A phenylalanine on a strand of eukaryotic translation initiation factor 5A is the landmark of the site considered here, where a 79-residue helical minibinder meets the target. All structures and outcomes below are computed predictions, and none is a measurement.

Target sequence: MADEIHDDENFQTGDSGASSTFPKQCSALRKNEHALLKGRPCKIVEMSTSKTGKHGHAKVHLVGIDIFTGKKYEDVCPSTHNMDVPFVKRKDFQLMAINDDGYVALLDMDSFEEKSDLKLPDGELGQQIKDVFEKDESGILITVVSAMGEEAIMAYKNMPKD

Starting binder: MPSIKEVKVIVEEWLARNPEAREMLRRGEGFDEAVDAITEAYKELVFLSEREERRFRRFARAILRFMHMKMQEAEAAAQ

Co-folded model of the target and the binder:
């Protein structure tokens, strides 16, 4: 009978020396900051402290919204323990093309490299981007949010005038 | 319709032939005029639909902005 040892090696993926999260004491978190809740990168929208049992055993109740999916997550953390805080990156790219398969061509205006591995988001945001792009010569900036190896198009805006 | 890399070559060659426009670009001026001139010069050789012309102009403008930025970086590094 073989005993299956599943050591989920959660190690770095190669070329980055930087962690995707940093620890922060649960009691030091504030509304509008980020935290991993149930393994998801969430923006904290509600916090409350409650005592559980004897005096000095305060717990922090966190409610967050997944920055990518919009789903609500909750967790309870002893006030003195650390939670992981994801590094959340926002970068604007110029939208260069919308392909028939829904993928977009984005231009990194700092490096002049093309990024083409993202699709337009579903729903109203994707439709708004498509509509505005077809009418606007001056340019559209696409905000890409990245965290924990995941990234998505989350907003758009008109480019500043030259 | 040319790719952004192909348009980059077109813009670079046009600027090489138009040193006054290149100097204006270095100062952060003349973007609209350059986009217009480059686009019209290209259209003398290649037909572009209205949609393709809009895309070409978008590429040219992005390239000019990038080149201006690189010129500014080079000047800062030389000081």
């Amino acid at each position: 009978m073989a005993d299956e040892i599943h050591d989920d090696e959660n190690f770095q993926t190669g070329d980055s020396g930087a962690s995707s999260t940093f620890p922060k004491q649960c009691s030091a978190l504030r509304k509008n900051e980020h935290a991993l809740l149930k393994g998801r990168p969430c923006k904290i929208v509600e916090m409350s402290t409650s005592k559980t049992g004897k005096h000095g055993h305060a717990k922090v109740h966190l409610v967050g919204i997944d920055i990518f999916t919009g789903k609500k997550y909750e967790d309870v953390c002893p006030s003195t323990h650390n939670m992981d805080v994801p590094f959340v990156k926002r970068k604007d790219f110029q939208l260069m093309a919308i392909n028939d398969d829904g993928y977009v061509a984005l231009l990194d205006m700092d490096s002049f490299e093309e990024k083409s591995d993202l699709k337009l988001p579903d729903g109203e945001l994707g439709q708004q981007i498509k509509d505005v792009f077809e009418k606007d010569e001056s340019g559209i900036l696409i905000t890409v949010v990245s965290a924990m190896g995941e990234e998505a198009i989350m907003a758009y805006k008109n480019m500043p005038k030259d | 319709m040319p790719s952004i890399k192909e348009v980059k070559v077109i813009v670079e060659e046009w600027l090489a032939r138009n040193p006054e426009a290149r100097e204006m670009l270095r100062r952060g001026e003349g973007f609209d005029e350059a986009v217009d001139a480059i686009t019209e010069a290209y259209k003398e050789l290649v037909f572009l639909s209205e949609r393709e012309e809009r895309r070409f102009r978008r590429f040219a403008r992005a390239i000019l902005r990038f080149m201006h930025m690189k010129m500014q970086e080079a000047e800062a590094a030389a000081q």

That landmark is the target's Phe112. Every replacement is in the binder, and each variant is compared with the baseline, the best design up to that point.

The binder's Phe59 rests on the target's Met96, while its Arg65 lies against target Met159 and forms a salt bridge with target Asp162. Is Phe59Gln + Arg65Phe bad news for binding?

Result: Yes, predicted binding suffers. Gln59 only grazes Met96, and Phe65 keeps Met159 but cannot pair with Asp162. Binder Arg61 also loses its bridge to Asp162, though it gains contact with target Ser138, and binder Arg58 gains hydrogen bonds to the target backbone. Either replacement could be responsible.

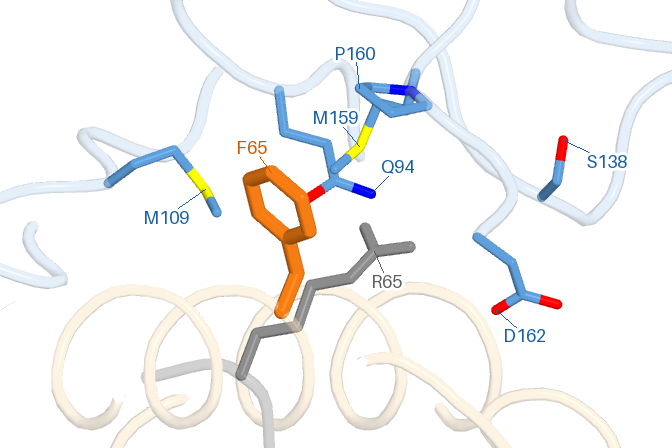
Arg65Phe, with the old side chain gray, the new one orange, and target residues including Met159 and Asp162 blue. Here and below, any dashes link polar atoms that lie close in one sampled model; some don't hold up in repeat predictions, and the text doesn't count them.

The baseline still has Phe59, in helix 4, against the target's Met96. Is the Phe59Ile variant a stronger binder?

Result: No, it is predicted to be equivalent and is not kept. Ile59 scarcely reaches Met96, which suggests that close contact is dispensable here if the side chain stays hydrophobic.

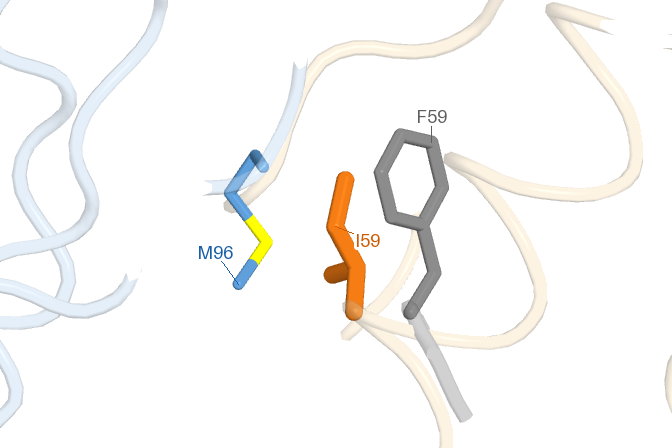
Phe59Ile beside the target's Met96.

Neither Lys5, in the binder's helix 1, nor Met67, in helix 4, touches the target consistently. What is the effect of Lys5Gln + Met67Leu?

Result: Positive, by prediction, and both replacements enter the baseline. Gln5 just brushes the target's Phe112, and Leu67 makes no lasting contact. The contacts do not explain the gain, and neither replacement can be credited alone.

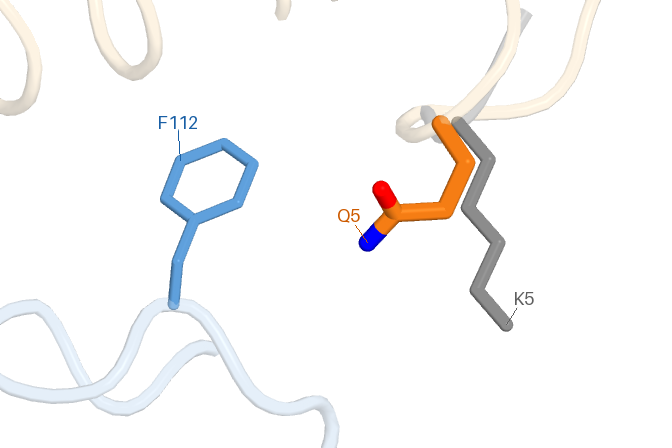
Lys5Gln beside the target's Phe112.

Binder Gln5 skims the target's Phe112, and binder Arg58, in helix 4, lies across target Met96 and Phe133. Does Gln5Val + Arg58Lys affect binding?

Result: It seems to: modelled binding weakens. Val5 has no stable contact. Lys58 keeps Phe133 and hydrogen-bonds to the backbone of target Asp136, but leaves Met96. Poorer coverage of that methionine may matter, although the replacements are not tested separately.

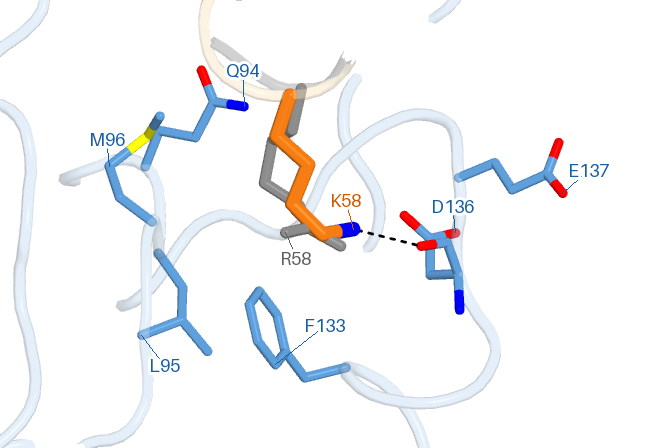
Arg58Lys with target residues including Met96, Phe133 and Asp136.

In the current baseline, binder Arg65 meets the target's Met159 and hydrogen-bonds to the backbone of target Pro160. Does Arg65Leu hurt or help?

Result: It hurts predicted binding. Leu65 settles against target Met109 instead, and added packing by binder Ala62 and Phe66 does not compensate. The target's terminal loop probably suits a long side chain that can donate hydrogen bonds, which also fits the variant containing Phe65.

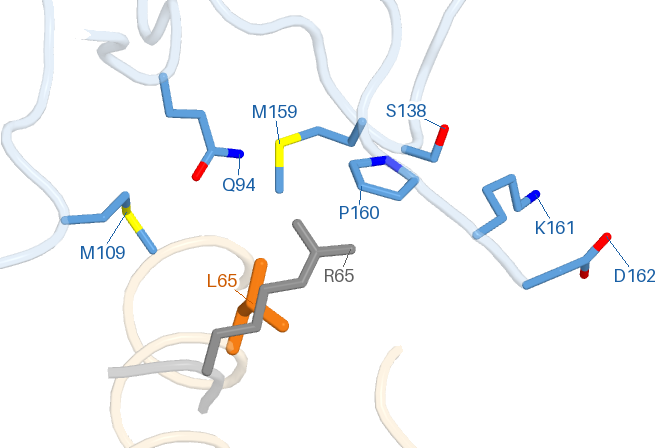
Arg65Leu with target residues including Met109, Met159 and Pro160.

Arg55, in the binder's helix 4, makes only glancing contact with the target's Ala97. Is Arg55Gln bad news for binding?

Result: No, good news: predicted binding rises sharply, and Gln55 joins the baseline. It forms a hydrogen bond to the backbone of target Met96. The shorter, neutral amide apparently fits against this strand better than arginine does.

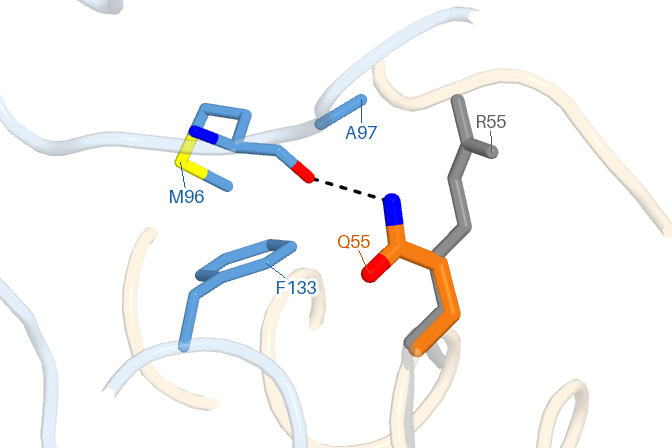
Arg55Gln with the target's Met96, Ala97 and Phe133.

In helix 4, binder Arg57 leans on the target's Glu137 and forms a salt bridge with it, while binder Lys70 grazes target Asp110. Is Arg57Val + Lys70Arg a stronger binder than the baseline?

Result: No, it is predicted to be weaker. Val57 loses touch with the target, while Arg70 hydrogen-bonds to the backbone of Asp110. The lost charge pair may outweigh the new bond, but this variant cannot separate them.

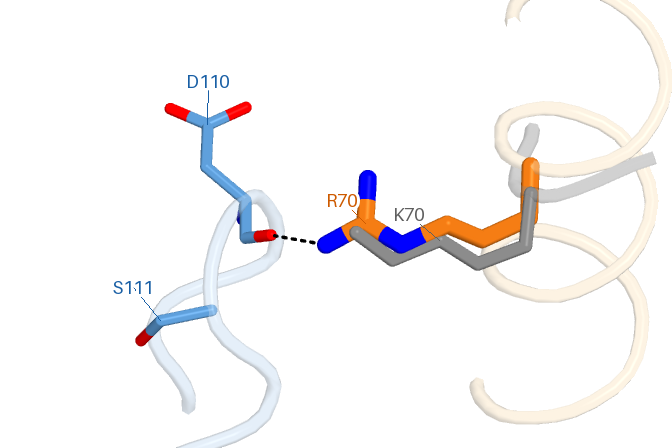
Lys70Arg with the target's Asp110 and Ser111.

Binder Arg57 therefore remains paired with the target's Glu137. What does Arg57Leu alone mean for binding?

Result: Negative, in the prediction. Leu57 finds no steady partner, although binder Arg65 gains packing against target Asp162. Both variants with a hydrophobic residue at position 57 fall behind, suggesting that this acidic loop favors a positive charge opposite it.

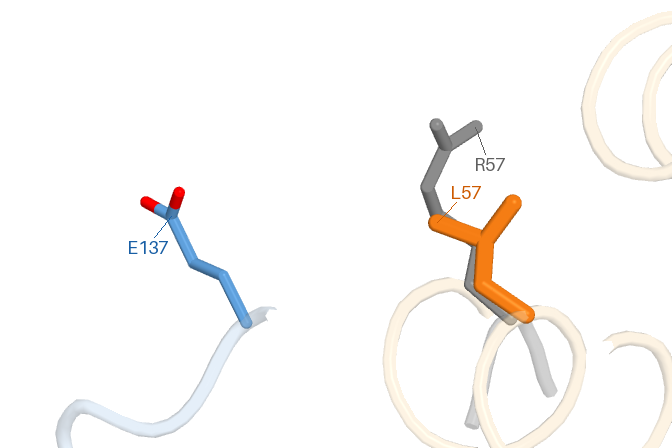
Arg57Leu beside the target's Glu137.

The binder's Phe59 still sits against the target's Met96. Does Phe59Gln on its own affect binding?

Result: It appears to: computed binding weakens. Gln59 hardly reaches Met96, but neither does the tolerated isoleucine, so lost contact alone is no explanation. The likelier cost is placing a polar amide in a hydrophobic setting.

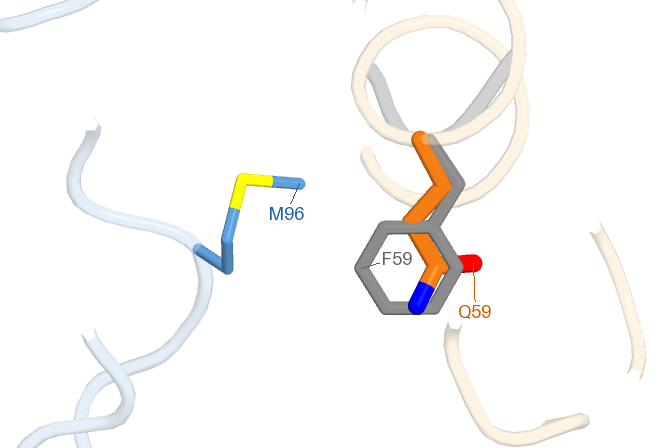
Phe59Gln beside the target's Met96.

Ile4, in the binder's helix 1, nestles against the target's Leu107 and Phe112, and binder Arg61 forms a salt bridge with target Asp162. Does Ile4Glu + Arg61Lys hurt or help?

Result: It hurts predicted binding badly. Glu4 keeps Phe112, loses Leu107 and brings its negative charge near target Glu114. Lys61 preserves its bridge to Asp162, but binder Arg65 loses its own. An acid beside a hydrophobic patch and another acid is a plausible cause, though neither replacement is isolated.

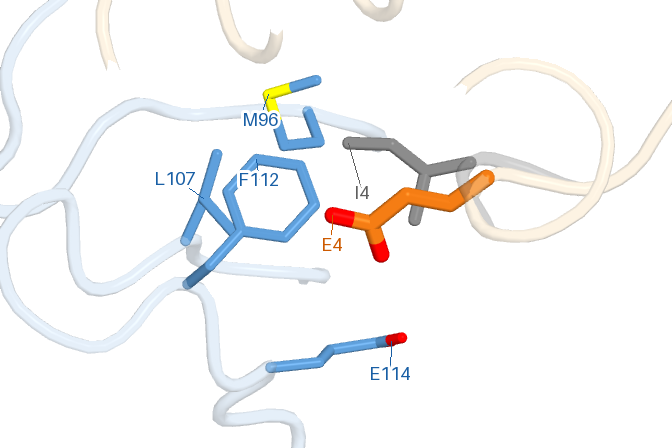
Ile4Glu with target residues including Leu107, Phe112 and Glu114.

Binder Gln55 hydrogen-bonds to the backbone of the target's Met96. Is Gln55Met bad news for binding?

Result: Yes, binding is expected to suffer. Met55 only brushes target Ala97, while binder Ala62 gains contact with Met96. Methionine seems to give up the amide's hydrogen bond without supplying enough packing in return.

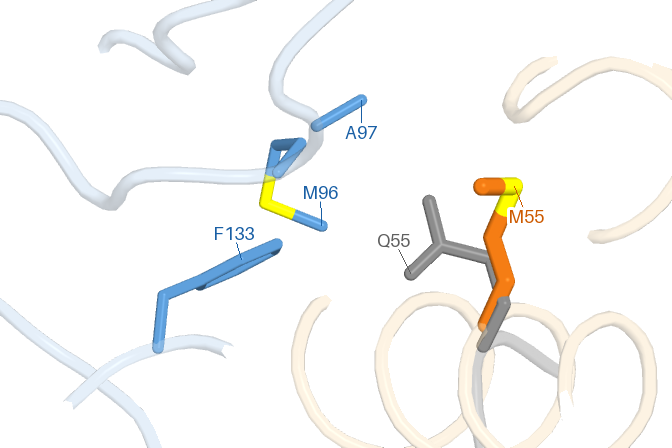
Gln55Met with the target's Met96, Ala97 and Phe133.

Arg51, in the binder's helix 4, has no consistent partner on the target. Is the Arg51Lys variant a stronger binder?

Result: No, it is equivalent in the prediction, and the baseline stands. Lys51 is just as unengaged, so exchanging one positive side chain for another probably changes little.

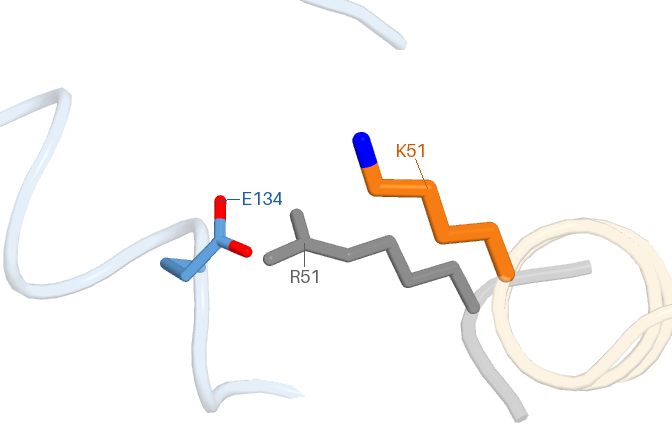
Arg51Lys with the target's Glu134.

Ile63, in the binder's helix 4, presses against the target's Phe112. What is the effect of Ile63Ala?

Result: Positive for predicted binding, and Ala63 is carried forward. It still meets Phe112. Binder Gln5 now hydrogen-bonds to the backbone of Phe112 and binder Phe66 reaches target Ser111, although binder Ile4 leaves target Leu107. The smaller side chain may let the helices settle more comfortably around the target's ring.

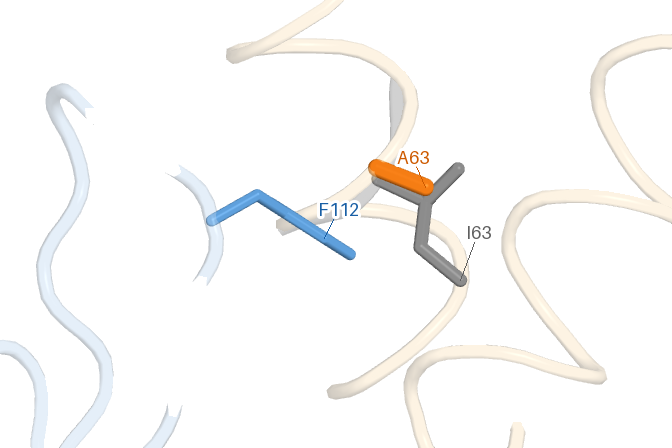
Ile63Ala beside the target's Phe112.

One helical turn along, binder Phe66 covers the target's Ser111 and Phe112. Does Phe66Gly affect binding?

Result: It seems to: modelled binding weakens greatly. Gly66 holds no contact, and the binder's Arg58, Ala63 and Met69 lose their packing against the target's Met96, Phe112 and Asp110, respectively. The ring probably braces the wider interface, and glycine may also loosen the helix.

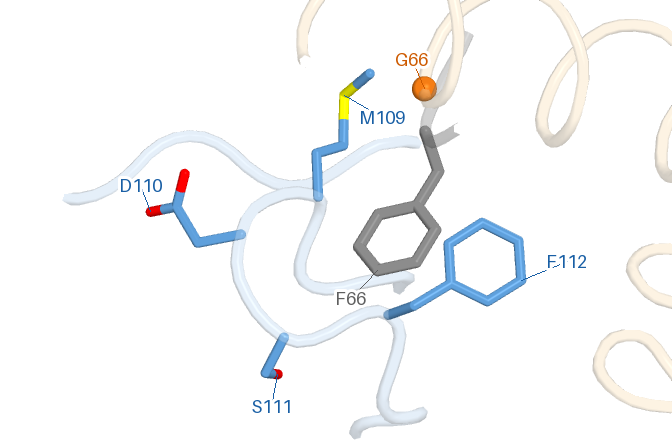
Phe66Gly with the target's Met109, Asp110, Ser111 and Phe112.

The baseline retains the hydrogen bond between its Gln55 and the backbone of target Met96. Does Gln55Phe hurt or help?

Result: Neither, as predicted binding is about the same, and Gln55 stays. Phe55 loses the bond but rests against target Ala97. That packing may repay the loss in a way that the glancing contacts of methionine and arginine do not.

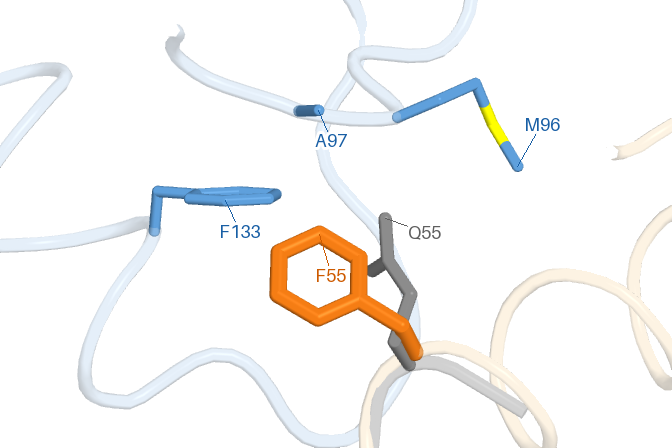
Gln55Phe with the target's Met96, Ala97 and Phe133.

The best design of the series carries Lys5Gln + Arg55Gln + Ile63Ala + Met67Leu. It ranks far above the start in predicted binding, and its interface is modelled with confidence.

Final binder: MPSIQEVKVIVEEWLARNPEAREMLRRGEGFDEAVDAITEAYKELVFLSEREERQFRRFARAALRFLHMKMQEAEAAAQ

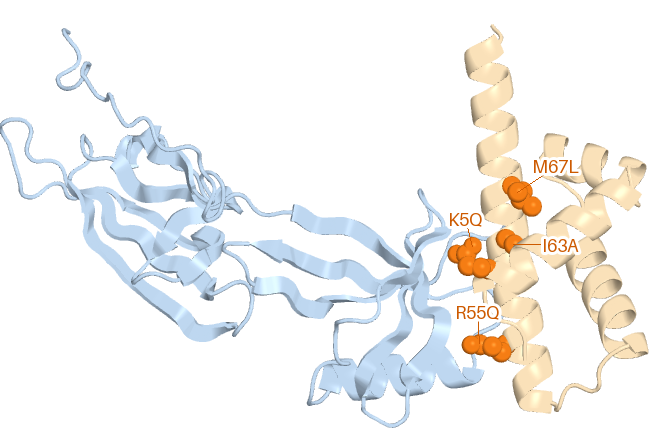
The whole final complex, with the target pale blue, the binder pale orange, and side chains that differ from the start as orange spheres.

The predictions favor a binder that surrounds the target's Phe112 with an aromatic ring at position 66 and a small side chain at 63. A hydrophobic residue at 4 and glutamine at 5 complete that cluster, though both are tested only in paired replacements. Near the target's Met96, the predictions favor a hydrophobic residue at binder position 59, probably arginine at 58, and at 55 either glutamine to bond with the backbone or phenylalanine to lie against target Ala97.

Facing the target's acidic loops, they favor arginine at binder positions 57 and 65, opposite target Glu137 and Asp162, with binder Arg61 also bridging to Asp162. The binder choices they disfavor are glycine at 66, glutamine at 59, arginine or methionine at 55, hydrophobic replacements at 57 or 65, and probably an acid at 4.